Interviewer: The target is polynucleotide 3'-phosphatase ZDP from Hibiscus syriacus: MSTKIVAEYAKSGRSSCKKCGNAITAQALRLGLVSRDARGFDMTKWHHLDCFAGKIDSVDGIKGFDTLKGVDQEALKNLADGSIKSTKQMRQN

The starting minibinder is: SYYERKRREELLERILRSRRLRMRYLRRMLRRLKNVLSSDDLYVLRKLINNSDPDGDNVYNFAQFVRRKYYRAFEEFMEEVEKVFEKLVEAEQ

In silico complex, binder last:
């Protein structure tokens, strides 16, 4: 309920991806799961774009989406579509 | 000096890119500053430590906050960090 999804270009090289463990280079597109505790302190779990697969099914509600370059907006939409397709396709084989 | 500040910032960047080293950094901060930090600021520090894998940007932002609020104590702490961590970051390369 209180977890938010944010998208931005990395402000530094200090972050590591929570999926793969590798560094997220400065200026790279990154997706963050932001959780806030009872005292209002935010913690963010950053991910590479491709490492965020399966964590979204829509770009609606992603904070910062409108600030991204068009190509990156499309990449996010495709990532979300792949998640929906995978969920619906799990039957055939 | 400018060069000392830049060298210190570069060291901190290298510490925070490493999951292992940023955790050692946080634990050392707690040990050295627990009698200096307010209870609210200790809460945040303990929250970061208990997060098993706090993001490097979260740690950096907290460190800068401590630097601004507790300048003299933080400067003494960073002098120790330079002595202890310089060899550790070299071993990570």
């Amino acid at each position: 309920m209180s977890t938010k999804i944010v998208a931005e270009y990395a402000k530094s090289g200090r972050s590591s991806c929570k999926k793969c463990g590798n560094a997220i280079t400065a200026q790279a597109l990154r997706l963050g799961l932001v959780s806030r505790d009872a005292r209002g302190f935010d913690m963010t779990k950053w991910h590479h774009l491709d490492c965020f697969a399966g964590k979204i099914d829509s770009v609606d509600g992603i904070k910062g989406f409108d600030t991204l370059k068009g190509v990156d907006q499309e990449a996010l939409k495709n990532l979300a579509d792949g998640s929906i397709k995978s969920t619906k396709q799990m039957r055939q084989n | 000096s400018y060069y000392e500040r830049k060298r210190r910032e570069e060291l901190l960047e290298r510490i925070l890119r490493s999951r292992r080293l940023r955790m050692r950094y946080l634990r050392r901060m707690l040990r050295r500053l627990k009698n200096v930090l307010s209870s609210d600021d200790l809460y945040v520090l303990r929250k970061l430590i208990n997060n098993s894998d706090p993001d490097g940007d979260n740690v950096y932002n907290f460190a800068q906050f401590v630097r601004r609020k507790y300048y003299r104590a933080f400067e003494e702490f960073m002098e120790e960090v330079e002595k202890v961590f310089e060899k550790l970051v070299e071993a990570e390369q």

Designer: All structures and binding outcomes here are computed predictions, not measurements.

Interviewer: The first candidate is D55L. The binder's loop residue Asp55 hydrogen-bonds to target Ser15. Beneficial, detrimental or neutral?

Designer: Strongly detrimental, the model predicts. No reliable complex emerges, probably because leucine cannot hydrogen-bond to the serine hydroxyl. The starting design remains the parent sequence.

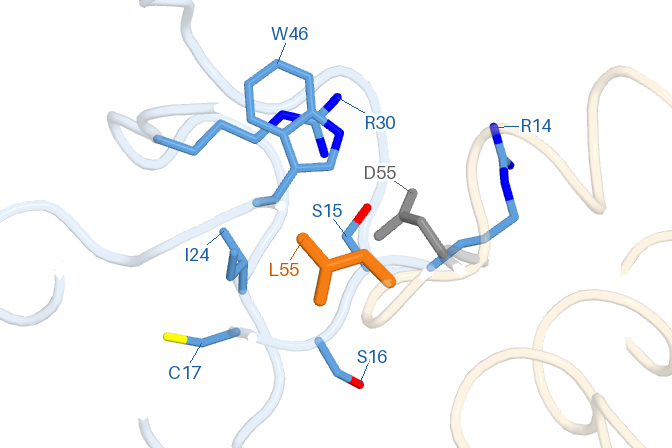
D55L overlaid on the parent's pose near target Ser15, with old side chains gray, new ones orange and target residues blue. Here and below, any dashes link polar atoms that lie close in one sampled model; only those that persist from model to model count as bonds in the text.

Interviewer: Take E13D, R19K and N51D. Binder Glu13 in helix 1 salt-bridges target Arg14, loop residue Asn51 touches target Met43, and Arg19 has no steady partner. Is affinity lost?

Designer: No, predicted affinity rises, and this becomes the parent sequence. Asp13 keeps the bridge and Asp51 leaves Met43. Binder Arg17 and Arg22 now engage target Arg14, which may help, though no single replacement can be credited.

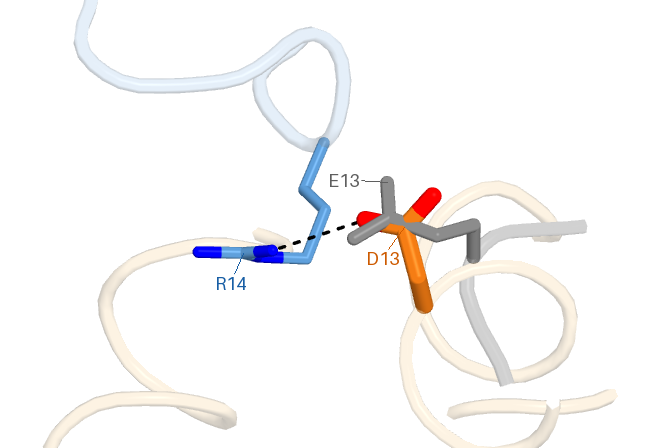
E13D beside target Arg14.

Interviewer: With L16E, R17L and A91E, is binding more or less avid? Binder Leu16 and Arg17 lie against target Arg14, Arg17 also meets Gly13, and Ala91 has no regular contact.

Designer: Far less avid in the prediction, with no dependable pose. Disturbed packing around Arg14 is a plausible cause.

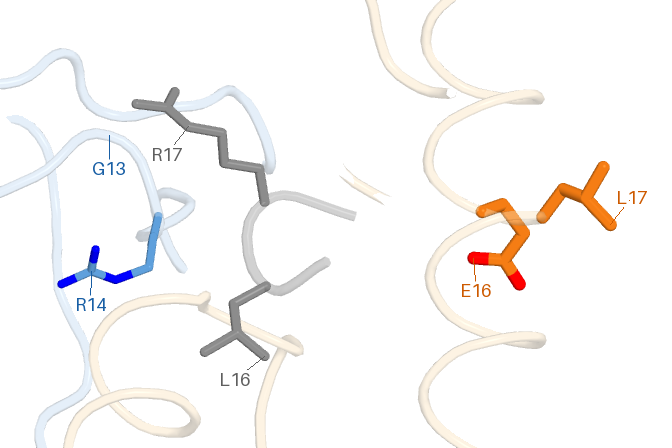
L16E and R17L overlaid on the parent's pose by target Gly13 and Arg14.

Interviewer: Would R8F, G56D and A63L give a firmer hold? Only Gly56, in binder helix 4, engages the target, bonding backbone to backbone with Arg14.

Designer: No, a much weaker one is expected, and the placement is uncertain. A side chain at 56 may crowd that close approach.

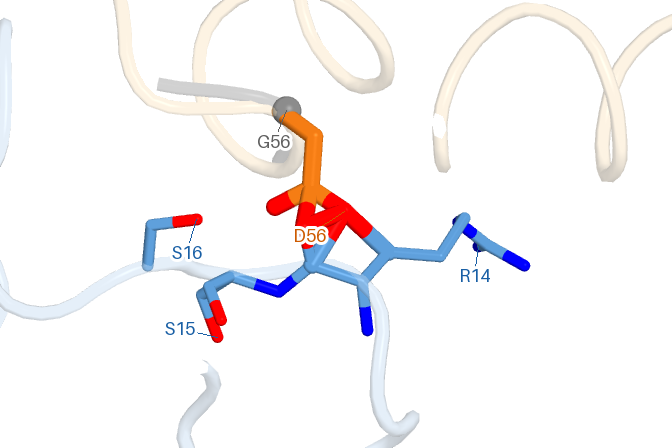
G56D near target Arg14, Ser15 and Ser16.

Interviewer: Evaluate R17K, N58D and F65R. Binder Arg17 rests on target Gly13 and Arg14, Asn58 touches target Met43 and bonds to Thr44's backbone, and Phe65 grazes target Phe41.

Designer: Computed affinity increases, giving a new parent sequence. Lys17 and Asp58 keep those contacts, and Arg65 only brushes the target, so the contacts don't explain the gain.

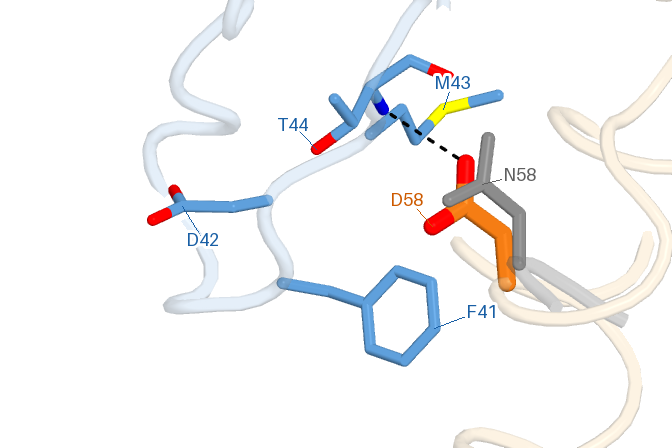
N58D beside target Met43 and Thr44.

Interviewer: How would you label L16V, Y43F and D58N? Binder Leu16 meets target Arg14, Tyr43 in helix 3 meets target Arg39, and Asp58 bonds to target Thr44.

Designer: Highly detrimental, by prediction. Val16 still reaches Arg14, but Phe43 leaves Arg39 and Asn58 loses the bond. Earlier designs made that bond with asparagine, so the combination may be responsible.

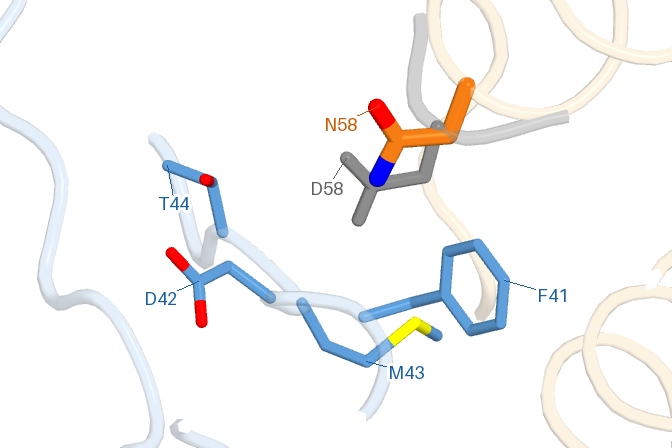
D58N near target Asp42, Met43 and Thr44.

Interviewer: Does D58N lose affinity alongside E4S and S52E? Of those binder residues, only Asp58 has steady partners, target Met43 and Thr44.

Designer: Yes, predicted affinity plunges, leaving no convincing pose. The shared replacement suggests this parent prefers Asp58, but it is never changed alone.

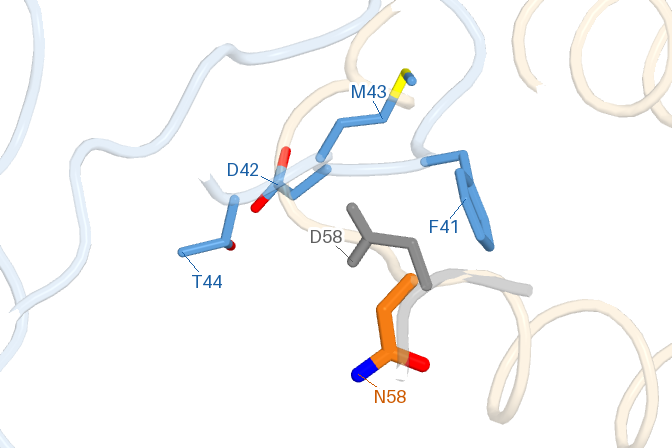
D58N overlaid on the parent's pose by target Met43 and Thr44.

Interviewer: More or less avid after L16F, K17R and K47R? Binder residues 16 and 17 flank target Arg14, while Lys47 in helix 3 salt-bridges target Asp37 and touches Met43.

Designer: Apparently neither; modelled binding is about unchanged, so the parent stays. Phe16 still covers Arg14, though Arg17 only skims it. Arg47 keeps the bridge and shifts to target Phe41. Preserving charge and hydrophobic character probably suffices.

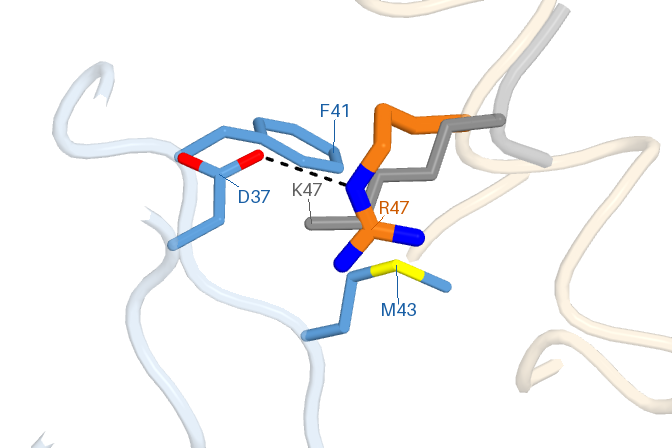
K47R with target Asp37, Phe41 and Met43.

Interviewer: Would Y60H hold more firmly? Tyr60, in binder helix 4, leans on target Arg14.

Designer: No, about as firmly in the model. His60 keeps that contact and adds a hydrogen bond, yet isn't carried forward. Either ring seems to suit the arginine.

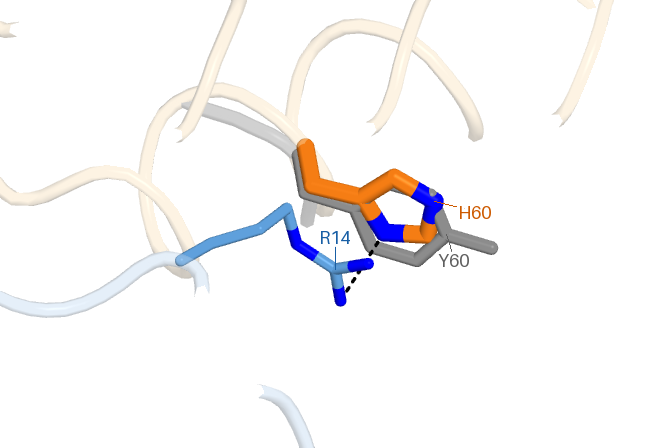
Y60H against target Arg14.

Interviewer: Assess K17E, Y60S and F62Y. Binder Lys17 touches target Gly13 and Arg14, Tyr60 touches Arg14, and Phe62 touches target Phe41.

Designer: Predicted affinity drops steeply. Glu17 loses Gly13 and Tyr62 loses Phe41. Glu17 and Ser60 still reach Arg14, but serine presumably covers it less well than a ring.

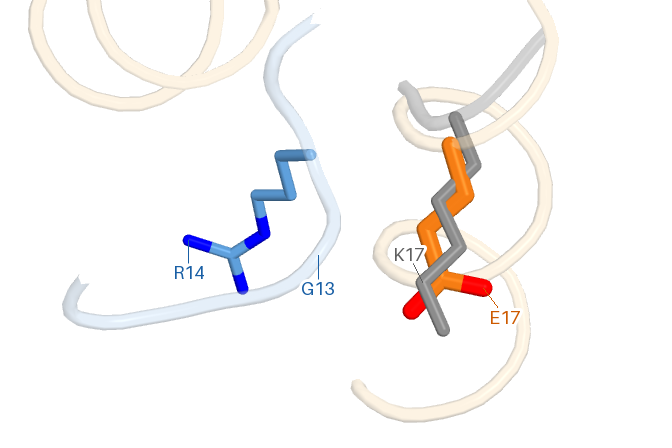
K17E near target Gly13 and Arg14.

Interviewer: Which label fits F62Y alone, at that helix 4 contact with target Phe41?

Designer: Neutral, as computed, and the parent is retained. Tyr62 keeps the aromatic contact, which implicates K17E, Y60S or the combination in the previous loss.

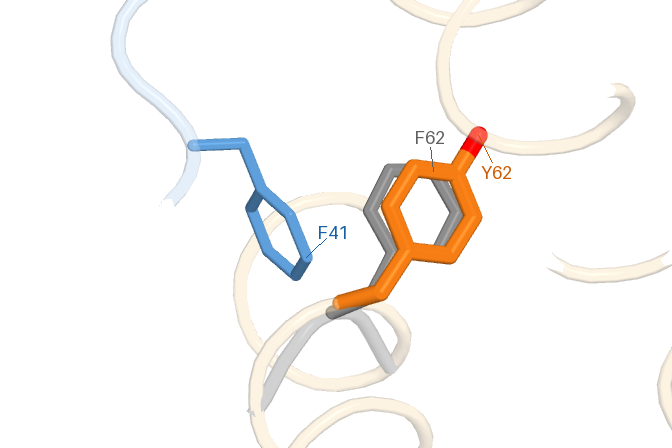
F62Y against target Phe41.

Interviewer: Do G56D, D58M and F62L cost affinity? Binder Gly56 skims target Arg14, Asp58 bonds to target Thr44, and Phe62 meets target Phe41.

Designer: Yes, a large loss is predicted. Asp56 bonds to target Ser15's backbone, but Met58 cannot keep the Thr44 bond, Leu62 misses Phe41, and binder Leu16 and Lys17 leave Arg14. These losses seem to outweigh the new contacts.

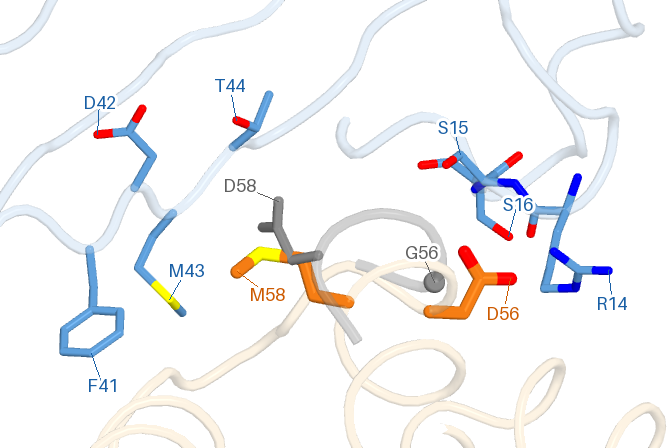
G56D and D58M near target Arg14, Ser15, Met43 and Thr44.

Interviewer: More or less avid with L16M, D55A and D57N? Binder Leu16 touches target Arg14, and Asp55 bonds to target Ser15. Asp57, in helix 4, bonds to target Ser12 and Ser15 and salt-bridges Arg14 and Arg30.

Designer: Much less, the prediction suggests, with no trustworthy arrangement. Removing two carboxylates probably dismantles the network with those serines and arginines.

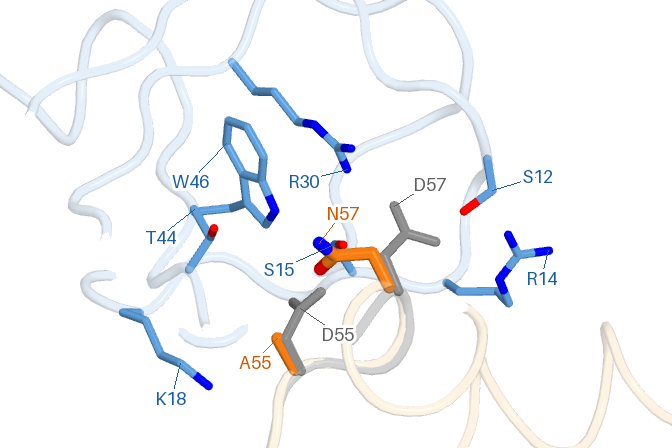
D55A and D57N overlaid on the parent's pose among target Ser12, Arg14, Ser15 and Arg30.

Interviewer: Would Y43E, L48W and G56W tighten the grip? Binder Tyr43 meets target Arg39, Leu48 meets target Phe41 and Met43, and Gly56 skirts target Arg14.

Designer: No, the modelled grip is far looser and the pose unresolved. The tryptophans may be too bulky, and target Asp37 could repel Glu43.

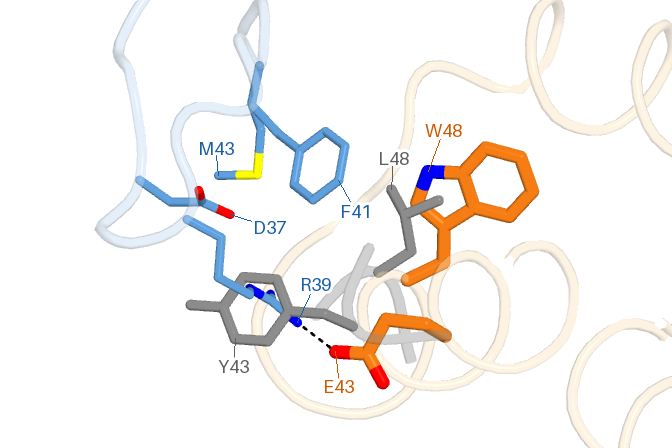
Y43E and L48W near target Asp37, Arg39, Phe41 and Met43.

Interviewer: Evaluate V44F. Val44, in binder helix 3, sits against target Phe41.

Designer: Predicted affinity increases, and this becomes the parent sequence. Phe44 spans target Phe41 and Met43, and binder Tyr43 gains a hydrogen bond to target Asp37. The larger ring likely fills this hydrophobic patch better, although binder Leu48 and Phe62 give up contacts there.

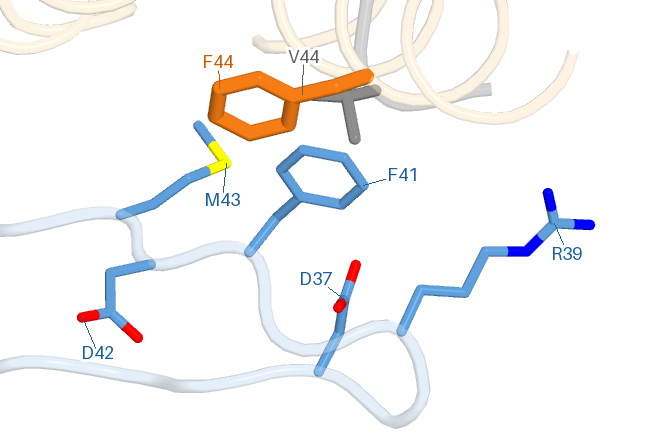
V44F beside target Phe41 and Met43.

Interviewer: Label D13Q, Y43D and K47H. Binder Asp13 salt-bridges target Arg14, and Lys47 salt-bridges target Asp37. Tyr43 bonds to Asp37 and lies along target Arg39 and Phe41.

Designer: Severely detrimental, according to the model. Gln13 hydrogen-bonds to Arg14, Asp43 touches only Arg39, and His47 only target Met43. Losing both salt bridges and the tyrosine's contacts probably accounts for it.

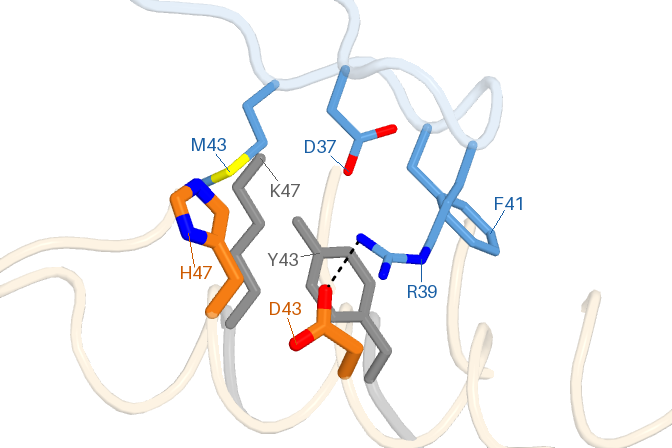
Y43D and K47H near target Asp37, Arg39, Phe41 and Met43.

Interviewer: Is affinity lost with R22D, S39E and D57S? Binder Arg22 in helix 2 bonds to target Arg14's backbone, Ser39 grazes target Arg39, and Asp57 bridges target Arg14 and Arg30.

Designer: Yes, predicted affinity falls sharply, without a credible complex. Asp57's charge is again a suspect, though Asp22 also cannot donate the hydrogen bond that arginine does.

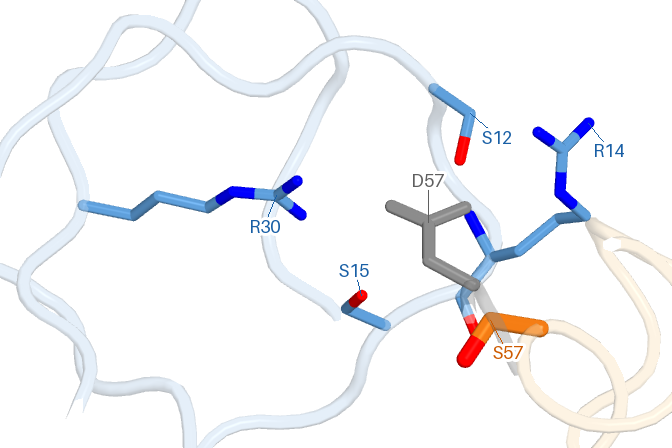
D57S overlaid on the parent's pose among target Ser12, Arg14, Ser15 and Arg30.

Interviewer: More or less avid with Y43D alone, given binder Tyr43's contacts with target Asp37, Arg39 and Phe41?

Designer: Less avid in the prediction, though less drastically than with D13Q and K47H added. Asp43 retains only Arg39, and binder Asp40 loses its salt bridge to that arginine. A short acid probably suits Asp37 and Phe41 poorly.

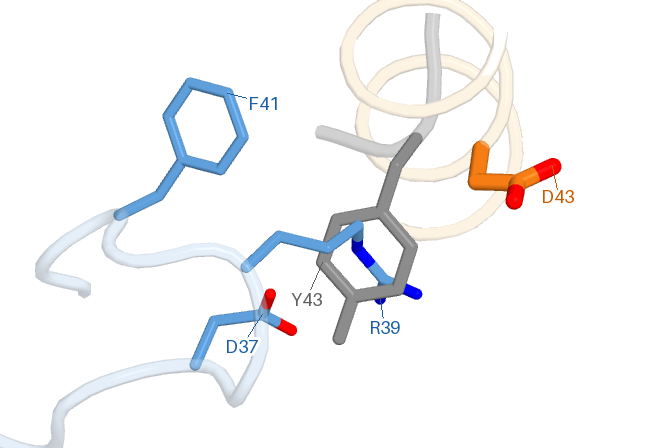
Y43D near target Asp37, Arg39 and Phe41.

Interviewer: Which design comes out best?

Designer: The one carrying E13D, R17K, R19K, V44F, N51D, N58D and F65R, predicted to bind far better than the start: SYYERKRREELLDRILKSKRLRMRYLRRMLRRLKNVLSSDDLYFLRKLINDSDPDGDDVYNFAQRVRRKYYRAFEEFMEEVEKVFEKLVEAEQ

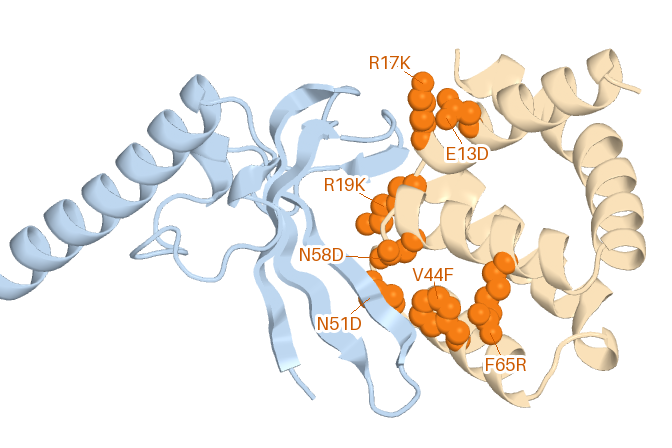
The final complex, with the target pale blue, the binder pale orange and side chains differing from the start as orange spheres.

Interviewer: What does this target want from a binder?

Designer: The predictions favor acids facing its serines and basic residues: binder Asp55 at Ser15, Asp57 at Ser12, Ser15, Arg14 and Arg30, Asp13 at Arg14, Asp53 at Lys18, and Asp40 at Arg39. Binder Asp58 bonds to target Thr44's backbone. Target Arg14 also appears to like cover from a sizeable hydrophobe at binder position 16, a basic residue at 17 and a ring at 60, with binder Arg22 bonding to its backbone.

Along binder helix 3, they favor phenylalanine at 44 over target Phe41 and Met43, with tyrosine at 43 and lysine or arginine at 47 facing target Asp37.

They disfavor leucine at 55 and aspartate at 43. Neutralizing Asp57, replacing Asp58 or enlarging Gly56 also looks risky, although that evidence comes only from combined replacements.